Interviewer: We have two sequences to discuss. The target, a peptidase inhibitor family I36 protein from Streptomyces: MRKFWPMVAVGMAAAFLPVAAPQTTAAQELCPPGKFCLFENSNGRGHWASYTSATADVRRQGLTAARADLNASKHAWCLWSQPNYKGTKKVLPRSNQGLHNLGGSFLSAASASTPLC
The starting binder, a nanobody: QVQLQESGGGLVMTGGSLRLSCAVSGRTSSVLFMAWFRQAPGKEREFVSGMGWNFGSTYSADSVKDRFTISRDKTKNTVYLQMNSLKPEDTAVYYCAAIARGRTGNWQLPETYDYWGQGTQVTVSS

Computed backbone of the complex, before any changes:
Amino acid sequence: MRKFWPMVAVGMAAAFLPVAAPQTTAAQELCPPGKFCLFENSNGRGHWASYTSATADVRRQGLTAARADLNASKHAWCLWSQPNYKGTKKVLPRSNQGLHNLGGSFLSAASASTPLC
Amino acid sequence: QVQLQESGGGLVMTGGSLRLSCAVSGRTSSVLFMAWFRQAPGKEREFVSGMGWNFGSTYSADSVKDRFTISRDKTKNTVYLQMNSLKPEDTAVYYCAAIARGRTGNWQLPETYDYWGQGTQVTVSS
């Protein structure tokens, strides 16, 4: 019997890479300046919604959950894993360079400009 | 308000090419995303190809991505669909559509689009 062991050469060059040039996506086109945008899928496909202040439940805008964001606003934003600003909280910076994978599913959000965040 | 007017449809033989144009007028600075949809008789309107107005990102349905190319000329406020290697199953009314006011939706679905043209017929014969 021939044992097959895949030889995986992981050539991890410790490179001083600048932040990789952002790939333009439909998500970047749909999030105008001043808005915080949430996307159903981590690749920006499916439903999206834009917000200025808060949402108690992203499902009211057709998302099954928020799984990616694009923060074109001038504020940090809080996200919660449950509706009504409950469950696990994640804080996002005032802006990001493009579509950002949240690494989880979130159901509510609020701008740092509001008392909720 | 945004107004859209398609042109360039017609009859073409299988394997042929057509270029559709969509003239965009009115409050064009509000436009975020443009797309072509098509509707064959007895079928629902389906996404063909879309493009971001400001950054020029493009997306195409898998059935056309190797044959159709969307582009735009912002100086002419015009969106184009170059259709190559046309097949009989490409026969449909082609519609230009725009997202300009939408704050939620799915850009692959027709209900997300705020503005529509009147459509242009494309017929691909054997």
């Amino acid at each position: 019997m021939r044992k097959f062991w895949p030889m995986v050469a992981v050539g991890m060059a410790a490179a001083f890479l600048p932040v990789a040039a952002p790939q333009t996506t439909a998500a970047q086109e749909l999030c105008p300046p001043g808005k915080f945008c949430l996307f159903e899928n981590s690749n920006g496909r499916g439903h999206w919604a834009s917000y200025t202040s808060a949402t108690a439940d992203v499902r009211r805008q057709g998302l099954t959950a928020a799984r990616a964001d694009l923060n074109a606003s001038k504020h940090a934003w809080c996200l919660w894993s449950q509706p009504n600003y409950k469950g696990t909280k994640k804080v996002l910076p005032r802006s990001n360079q493009g579509l950002h994978n949240l690494g989880g599913s979130f159901l509510s959000a609020a701008s740092a400009s509001t008392p909720l965040c | 308000q945004v107004q859209l007017q398609e042109s360039g449809g017609g009859l073409v033989m299988t394997g042929g090419s057509l270029r559709l144009s969509c003239a965009v007028s009115g409050r064009t600075s509000s436009v975020l995303f443009m797309a072509w949809f098509r509707q064959a008789p007895g079928k629902e309107r389906e996404f063909v190809s879309g493009m971001g107005w400001n950054f020029g990102s493009t997306y195409s349905a898998d059935s056309v991505k190797d044959r159709f190319t969307i582009s735009r000329d912002k100086t002419k406020n015009t969106v184009y669909l170059q259709m190559n290697s046309l097949k009989p199953e490409d026969t449909a009314v082609y519609y230009c559509a725009a997202i300009a006011r939408g704050r939620t939706g799915n850009w692959q679905l027709p209900e997300t689009y705020d503005y529509w043209g009147q459509g242009t017929q494309v017929t691909v014969s054997s």
Where do they meet?

Designer: On the target, the site combines helix residues A26, Q28, E29, L30, R60 and Q61, strand residues W48, A49 and S50, and loop residues T24, T25, P32, P33, R45, G46 and H47. The binder's CDR2, residues N54 to Y59, sits around target E29. Its CDR3 runs along target W48 to S50, and its F33 in CDR1 touches target A26. Numbering is sequential along each chain. Every structure and every outcome here is a model's prediction; none is a laboratory measurement.

Interviewer: Start in CDR2. Is F55N a favourable change for binding the target?

Designer: Neutral, by the prediction: neither favourable nor harmful, so the starting design remains the incumbent. F55 lies against target T24, Q28 and E29. N55 keeps the backbone hydrogen bond to target E29, and its side chain gains one to the backbone of target T25, but it touches less of the helix. Nearby, G56 and S57 lose their hydrogen bonds to E29. My inference is that the new polar contact roughly pays for the lost aromatic surface.

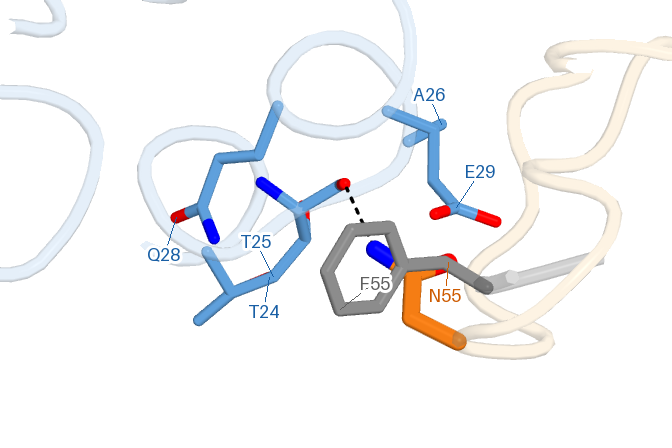
Close-up of F55N with target residues T24, T25, A26, Q28 and E29; the old side chain is gray, the new one orange and the target blue. These views use one predicted model apiece and draw its polar contacts as dashes; the text goes by what most predictions agree on, which may be fewer bonds.

Interviewer: Now CDR3. Is T104Q deleterious to binding?

Designer: No, it is predicted to be advantageous, and this variant becomes the incumbent. T104 touches target A49 and Q61, and its side chain hydrogen-bonds to the backbones of target W48 and Q61. Q104 keeps the touching contacts but not those hydrogen bonds, while the backbone of neighbouring G102 gains one to target S50. The contacts alone don't explain the gain; perhaps a longer side chain that is still polar suits this edge better.

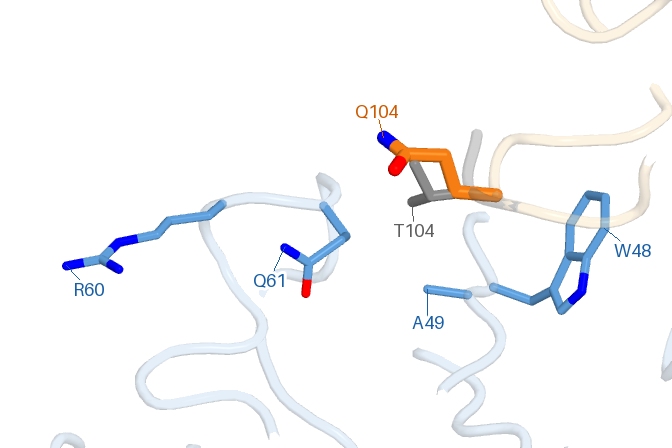
Close-up of T104Q with target residues W48, A49, R60 and Q61.

Interviewer: What consequence does Q108E have for binding?

Designer: None that the model can see; predicted binding is unchanged and the incumbent stays. Q108 only grazes target R45. E108 forms a salt bridge with it, as opposite charges can, but G102's backbone hydrogen bond to target S50 disappears. The gain and the loss may offset each other.

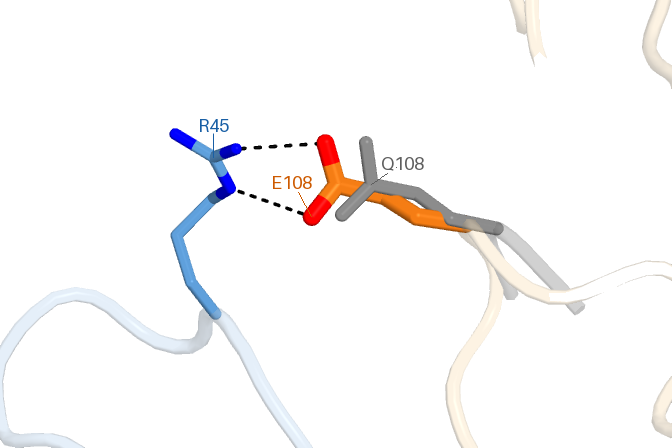
Close-up of Q108E with target residue R45.

Interviewer: Next, a double substitution, T58H/N106H, in CDR2 and CDR3. Is it predicted to bind more strongly than the incumbent?

Designer: Yes, it appears to bind more strongly, and it is carried forward. The contacts don't say why. Position 58 has no steady target contact with either side chain. N106 touches target G46 and H47, whereas H106 keeps only G46. Binder residues Y59, I99 and W107 each lose a contact too. With both substitutions made together, neither can take the credit.

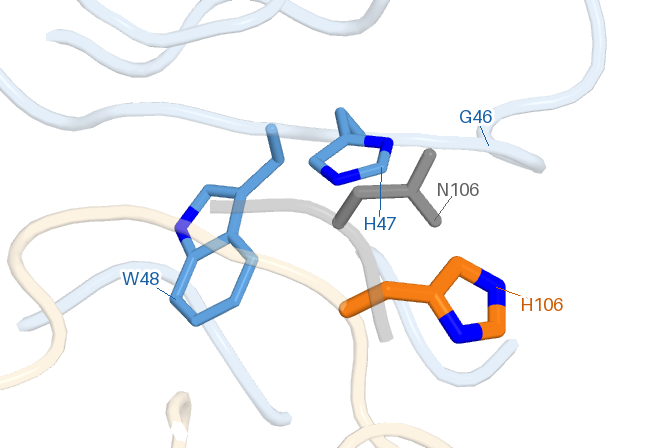
Close-up of N106H with target residues G46, H47 and W48.

Interviewer: Against this new incumbent, would Q108E bind less well?

Designer: No, about as well, according to the prediction, so the incumbent stands. In this background neither Q108 nor E108 has a steady target contact, and the salt bridge to target R45 doesn't form. The one gain is S57 touching target T25. A charge that finds no partner would not be expected to add much.

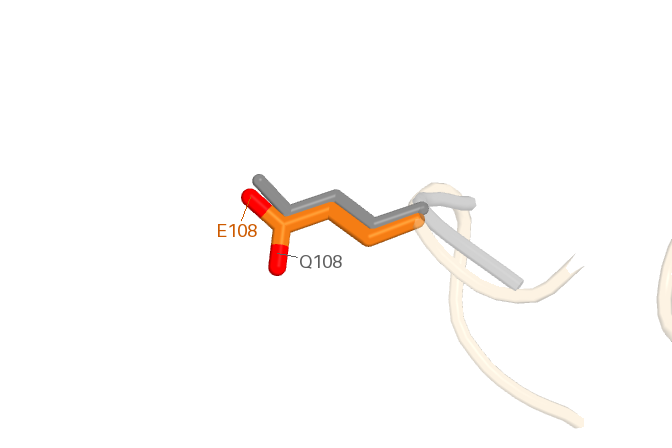
Close-up of Q108E in the newer background; no target residue is close enough to be drawn.

Interviewer: Should T112I, late in CDR3, be considered a gain-of-binding variant?

Designer: No, it is predicted to lose binding, and by a large margin; it is dropped. Both T112 and I112 lie against target W48, so the main contact survives. The recorded loss is elsewhere: the S57 side chain no longer hydrogen-bonds to the backbone of target T24. That hardly accounts for so large a fall. Isoleucine is bulkier and cannot hydrogen-bond through its side chain, which may matter here.

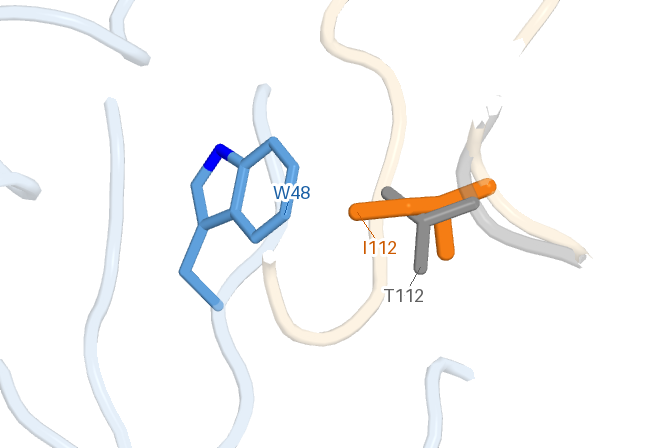
Close-up of T112I with target residue W48.

Interviewer: Would G105V, in the middle of CDR3, be favourable?

Designer: No, unfavourable, with a large predicted loss, so the incumbent is kept. G105 pairs with target W48 through backbone hydrogen bonding. With V105, the model can no longer place the binder reliably, so there are no new contacts to interpret. A likely reason is that this close backbone pairing leaves little room for a side chain.

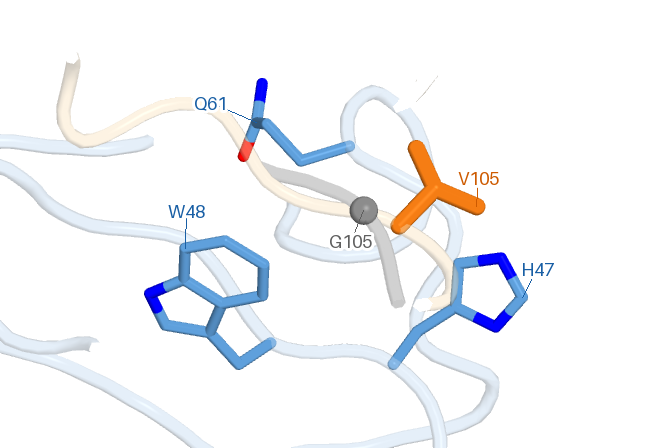
Close-up of G105V, laid onto the earlier design's pose, with target residues H47, W48 and Q61.

Interviewer: Is L32P, in CDR1, deleterious?

Designer: Yes, strongly so in the prediction, and it is not kept. The binder's L32 rests against the target's own P32; the replacement proline merely grazes target E29. F33, H106 and W107 each pick up a contact, but CDR3 loses hydrogen bonds from G102 and R103 to target S50, and Q104 loses target Q61. Proline restricts the backbone, so the loop may no longer hold the shape that leucine allowed.

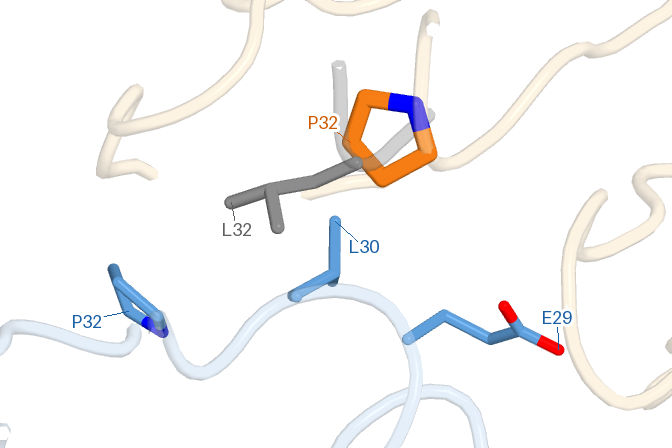
Close-up of L32P with target residues E29, L30 and P32.

Interviewer: What does S57D/G105S do to binding?

Designer: It weakens it greatly, by the prediction, and the incumbent stays. S57 hydrogen-bonds to target E29 and to the backbone of target T24, while G105 pairs with target W48. Neither arrangement can be confirmed in the variant, because its pose is unreliable. D57 would put a negative charge beside the negative E29, and S105 adds a side chain where valine already failed. Either could contribute, and the pair doesn't separate them.

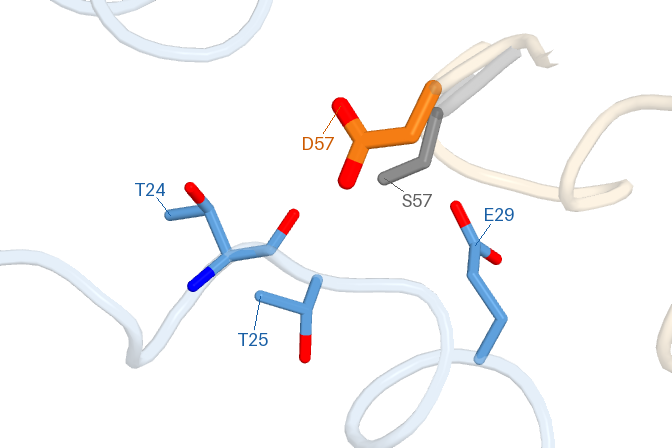
Close-up of S57D, laid onto the earlier design's pose, with target residues T24, T25 and E29.

Interviewer: Then take the smallest side chain. Is G105A predicted to bind more strongly?

Designer: No, it appears to bind far more weakly, and it is set aside. The backbone pairing between G105 and target W48 is again not reliably reproduced. Even one added methyl group seems too much, which fits a lack of space at this position.

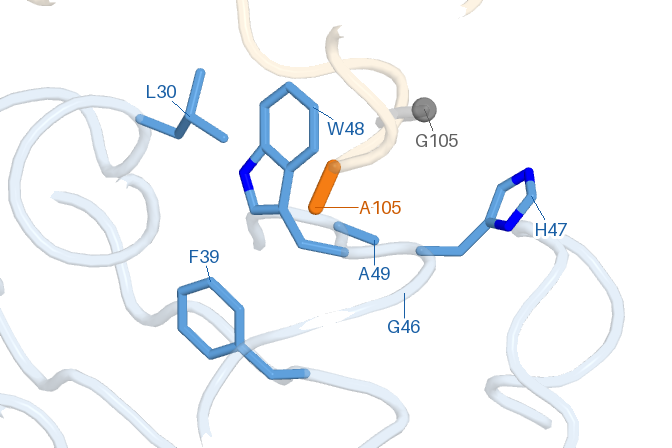
Close-up of G105A, laid onto the earlier design's pose, with target residues L30, F39, G46, H47, W48 and A49.

Interviewer: Back to CDR2. Would S57W bind less well than the incumbent?

Designer: No, it is predicted to bind better, and it becomes the new incumbent. S57 relies on small polar contacts with target T24 and E29. W57 gives up the side-chain hydrogen bonds but keeps the backbone one to E29, and spreads over target T24, T25, A26 and E29. Y59 loses its contacts with A26, while H106 gains target H47 and W107 gains target L30. The broad aromatic surface probably outweighs the lost polar contacts.

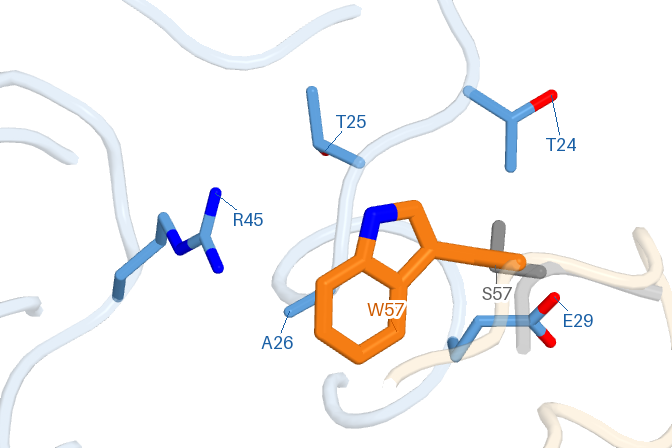
Close-up of S57W with target residues T24, T25, A26, E29 and R45.

Interviewer: Does F33H/T112G, in CDR1 and CDR3, gain binding?

Designer: No, it is predicted to lose a great deal, so the incumbent holds. H33 still lies against target L30, as F33 does, but G112 loses T112's contact with target W48. The whole pose shifts, and F55, W57 and I99 each lose a contact. Removing the side chain at 112 may leave a gap beside W48, though the pair cannot show which substitution does the harm.

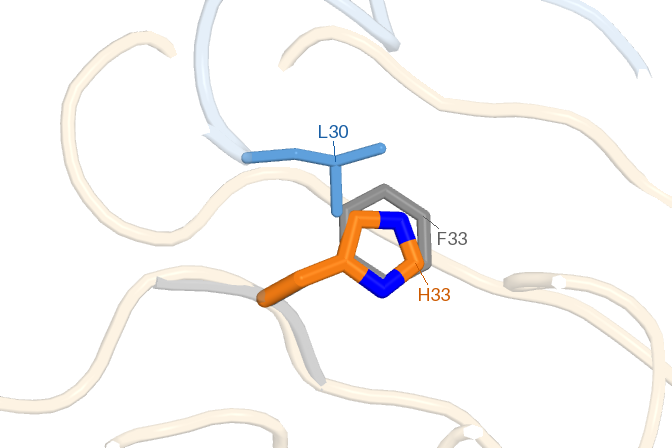
Close-up of F33H, with the old binder laid onto the new pose and target residue L30.

Interviewer: Is Y59T favourable?

Designer: Neither favourable nor harmful, by the prediction; the incumbent is unchanged. Y59 now makes only a glancing contact with target R45, and T59 makes no steady one. L109 gains a contact with target H47. With so little resting on Y59 here, a smaller side chain costs little.

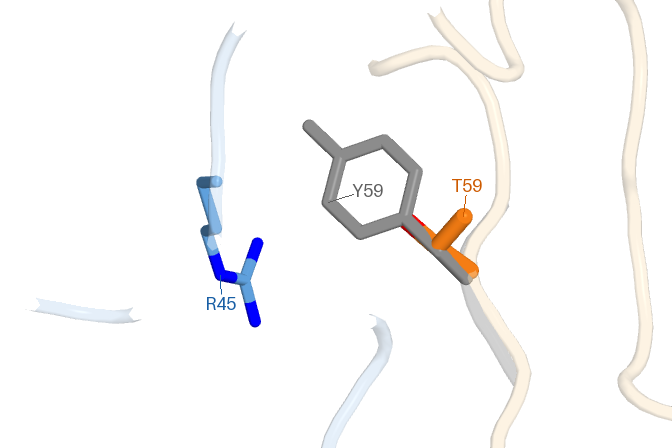
Close-up of Y59T with target residue R45.

Interviewer: Is R101S, in CDR3, deleterious?

Designer: No, it is predicted to be neutral, and the incumbent remains. Both R101 and S101 just brush target P32. Losing the positive charge seems to matter little where it has no partner.

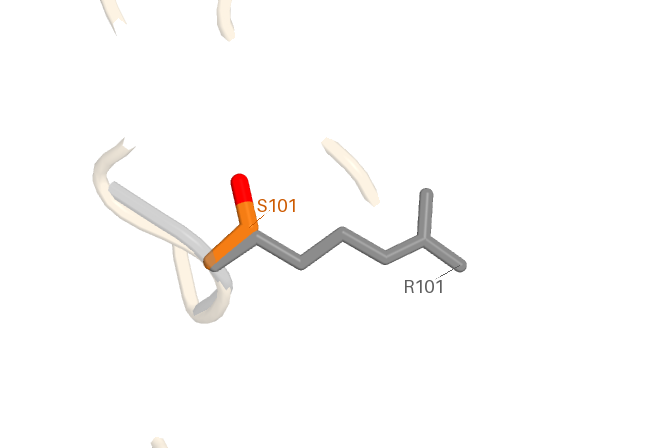
Close-up of R101S; no target residue is close enough to be drawn.

Interviewer: And what consequence does W107R have?

Designer: None overall; predicted binding is unchanged, and the incumbent is retained. W107 lies against target L30. R107 keeps that contact, adds target A26, and its side chain hydrogen-bonds to the backbones of target A26 and G44, while W57 loses target T24. The new polar contacts may simply replace what the aromatic ring provided.

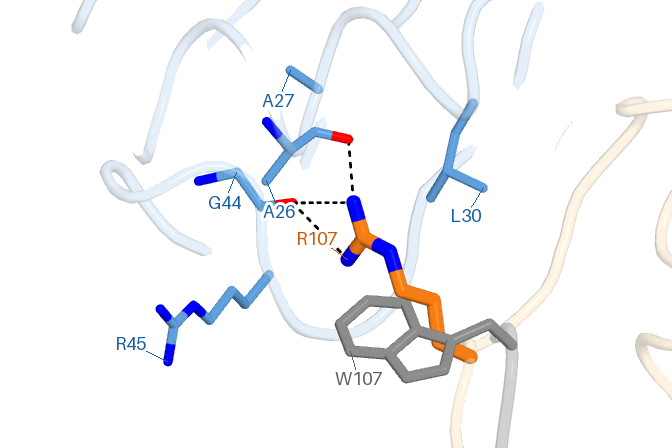
Close-up of W107R with target residues A26, A27, L30, G44 and R45.

Interviewer: So which design finishes as the best?

Designer: The one carrying T104Q, T58H/N106H and S57W, predicted to bind far better than the start: QVQLQESGGGLVMTGGSLRLSCAVSGRTSSVLFMAWFRQAPGKEREFVSGMGWNFGWHYSADSVKDRFTISRDKTKNTVYLQMNSLKPEDTAVYYCAAIARGRQGHWQLPETYDYWGQGTQVTVSS

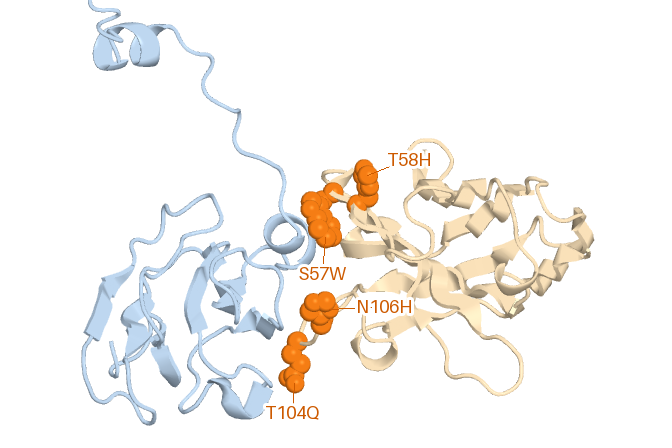
The whole final complex, target pale blue and binder pale orange, with the side chains that differ from the start as orange spheres.

Interviewer: What does this target want from a binder?

Designer: The predictions favor a CDR2 that covers target T24 to E29 and a CDR3 that pairs with the strand from W48 to S50. At 57, a broad aromatic side chain is preferred to serine; aspartate fails only alongside G105S, so its own effect is unproven. At 55, phenylalanine and asparagine look comparable, at least in the starting design.

In CDR3, keep glycine at 105: valine and alanine each fail alone, and serine fails in a pair. Glutamine is preferred to threonine at 104. Keep threonine at 112, since isoleucine fails alone, though glycine was tested only together with F33H. The histidines at 58 and 106 help as a pair, with their separate shares unknown.

In CDR1, keep leucine at 32 and avoid proline. Positions 59, 101, 107 and 108 tolerate the substitutions tried, so they offer freedom more than gain. At 108, even a salt bridge to target R45 brings no predicted improvement.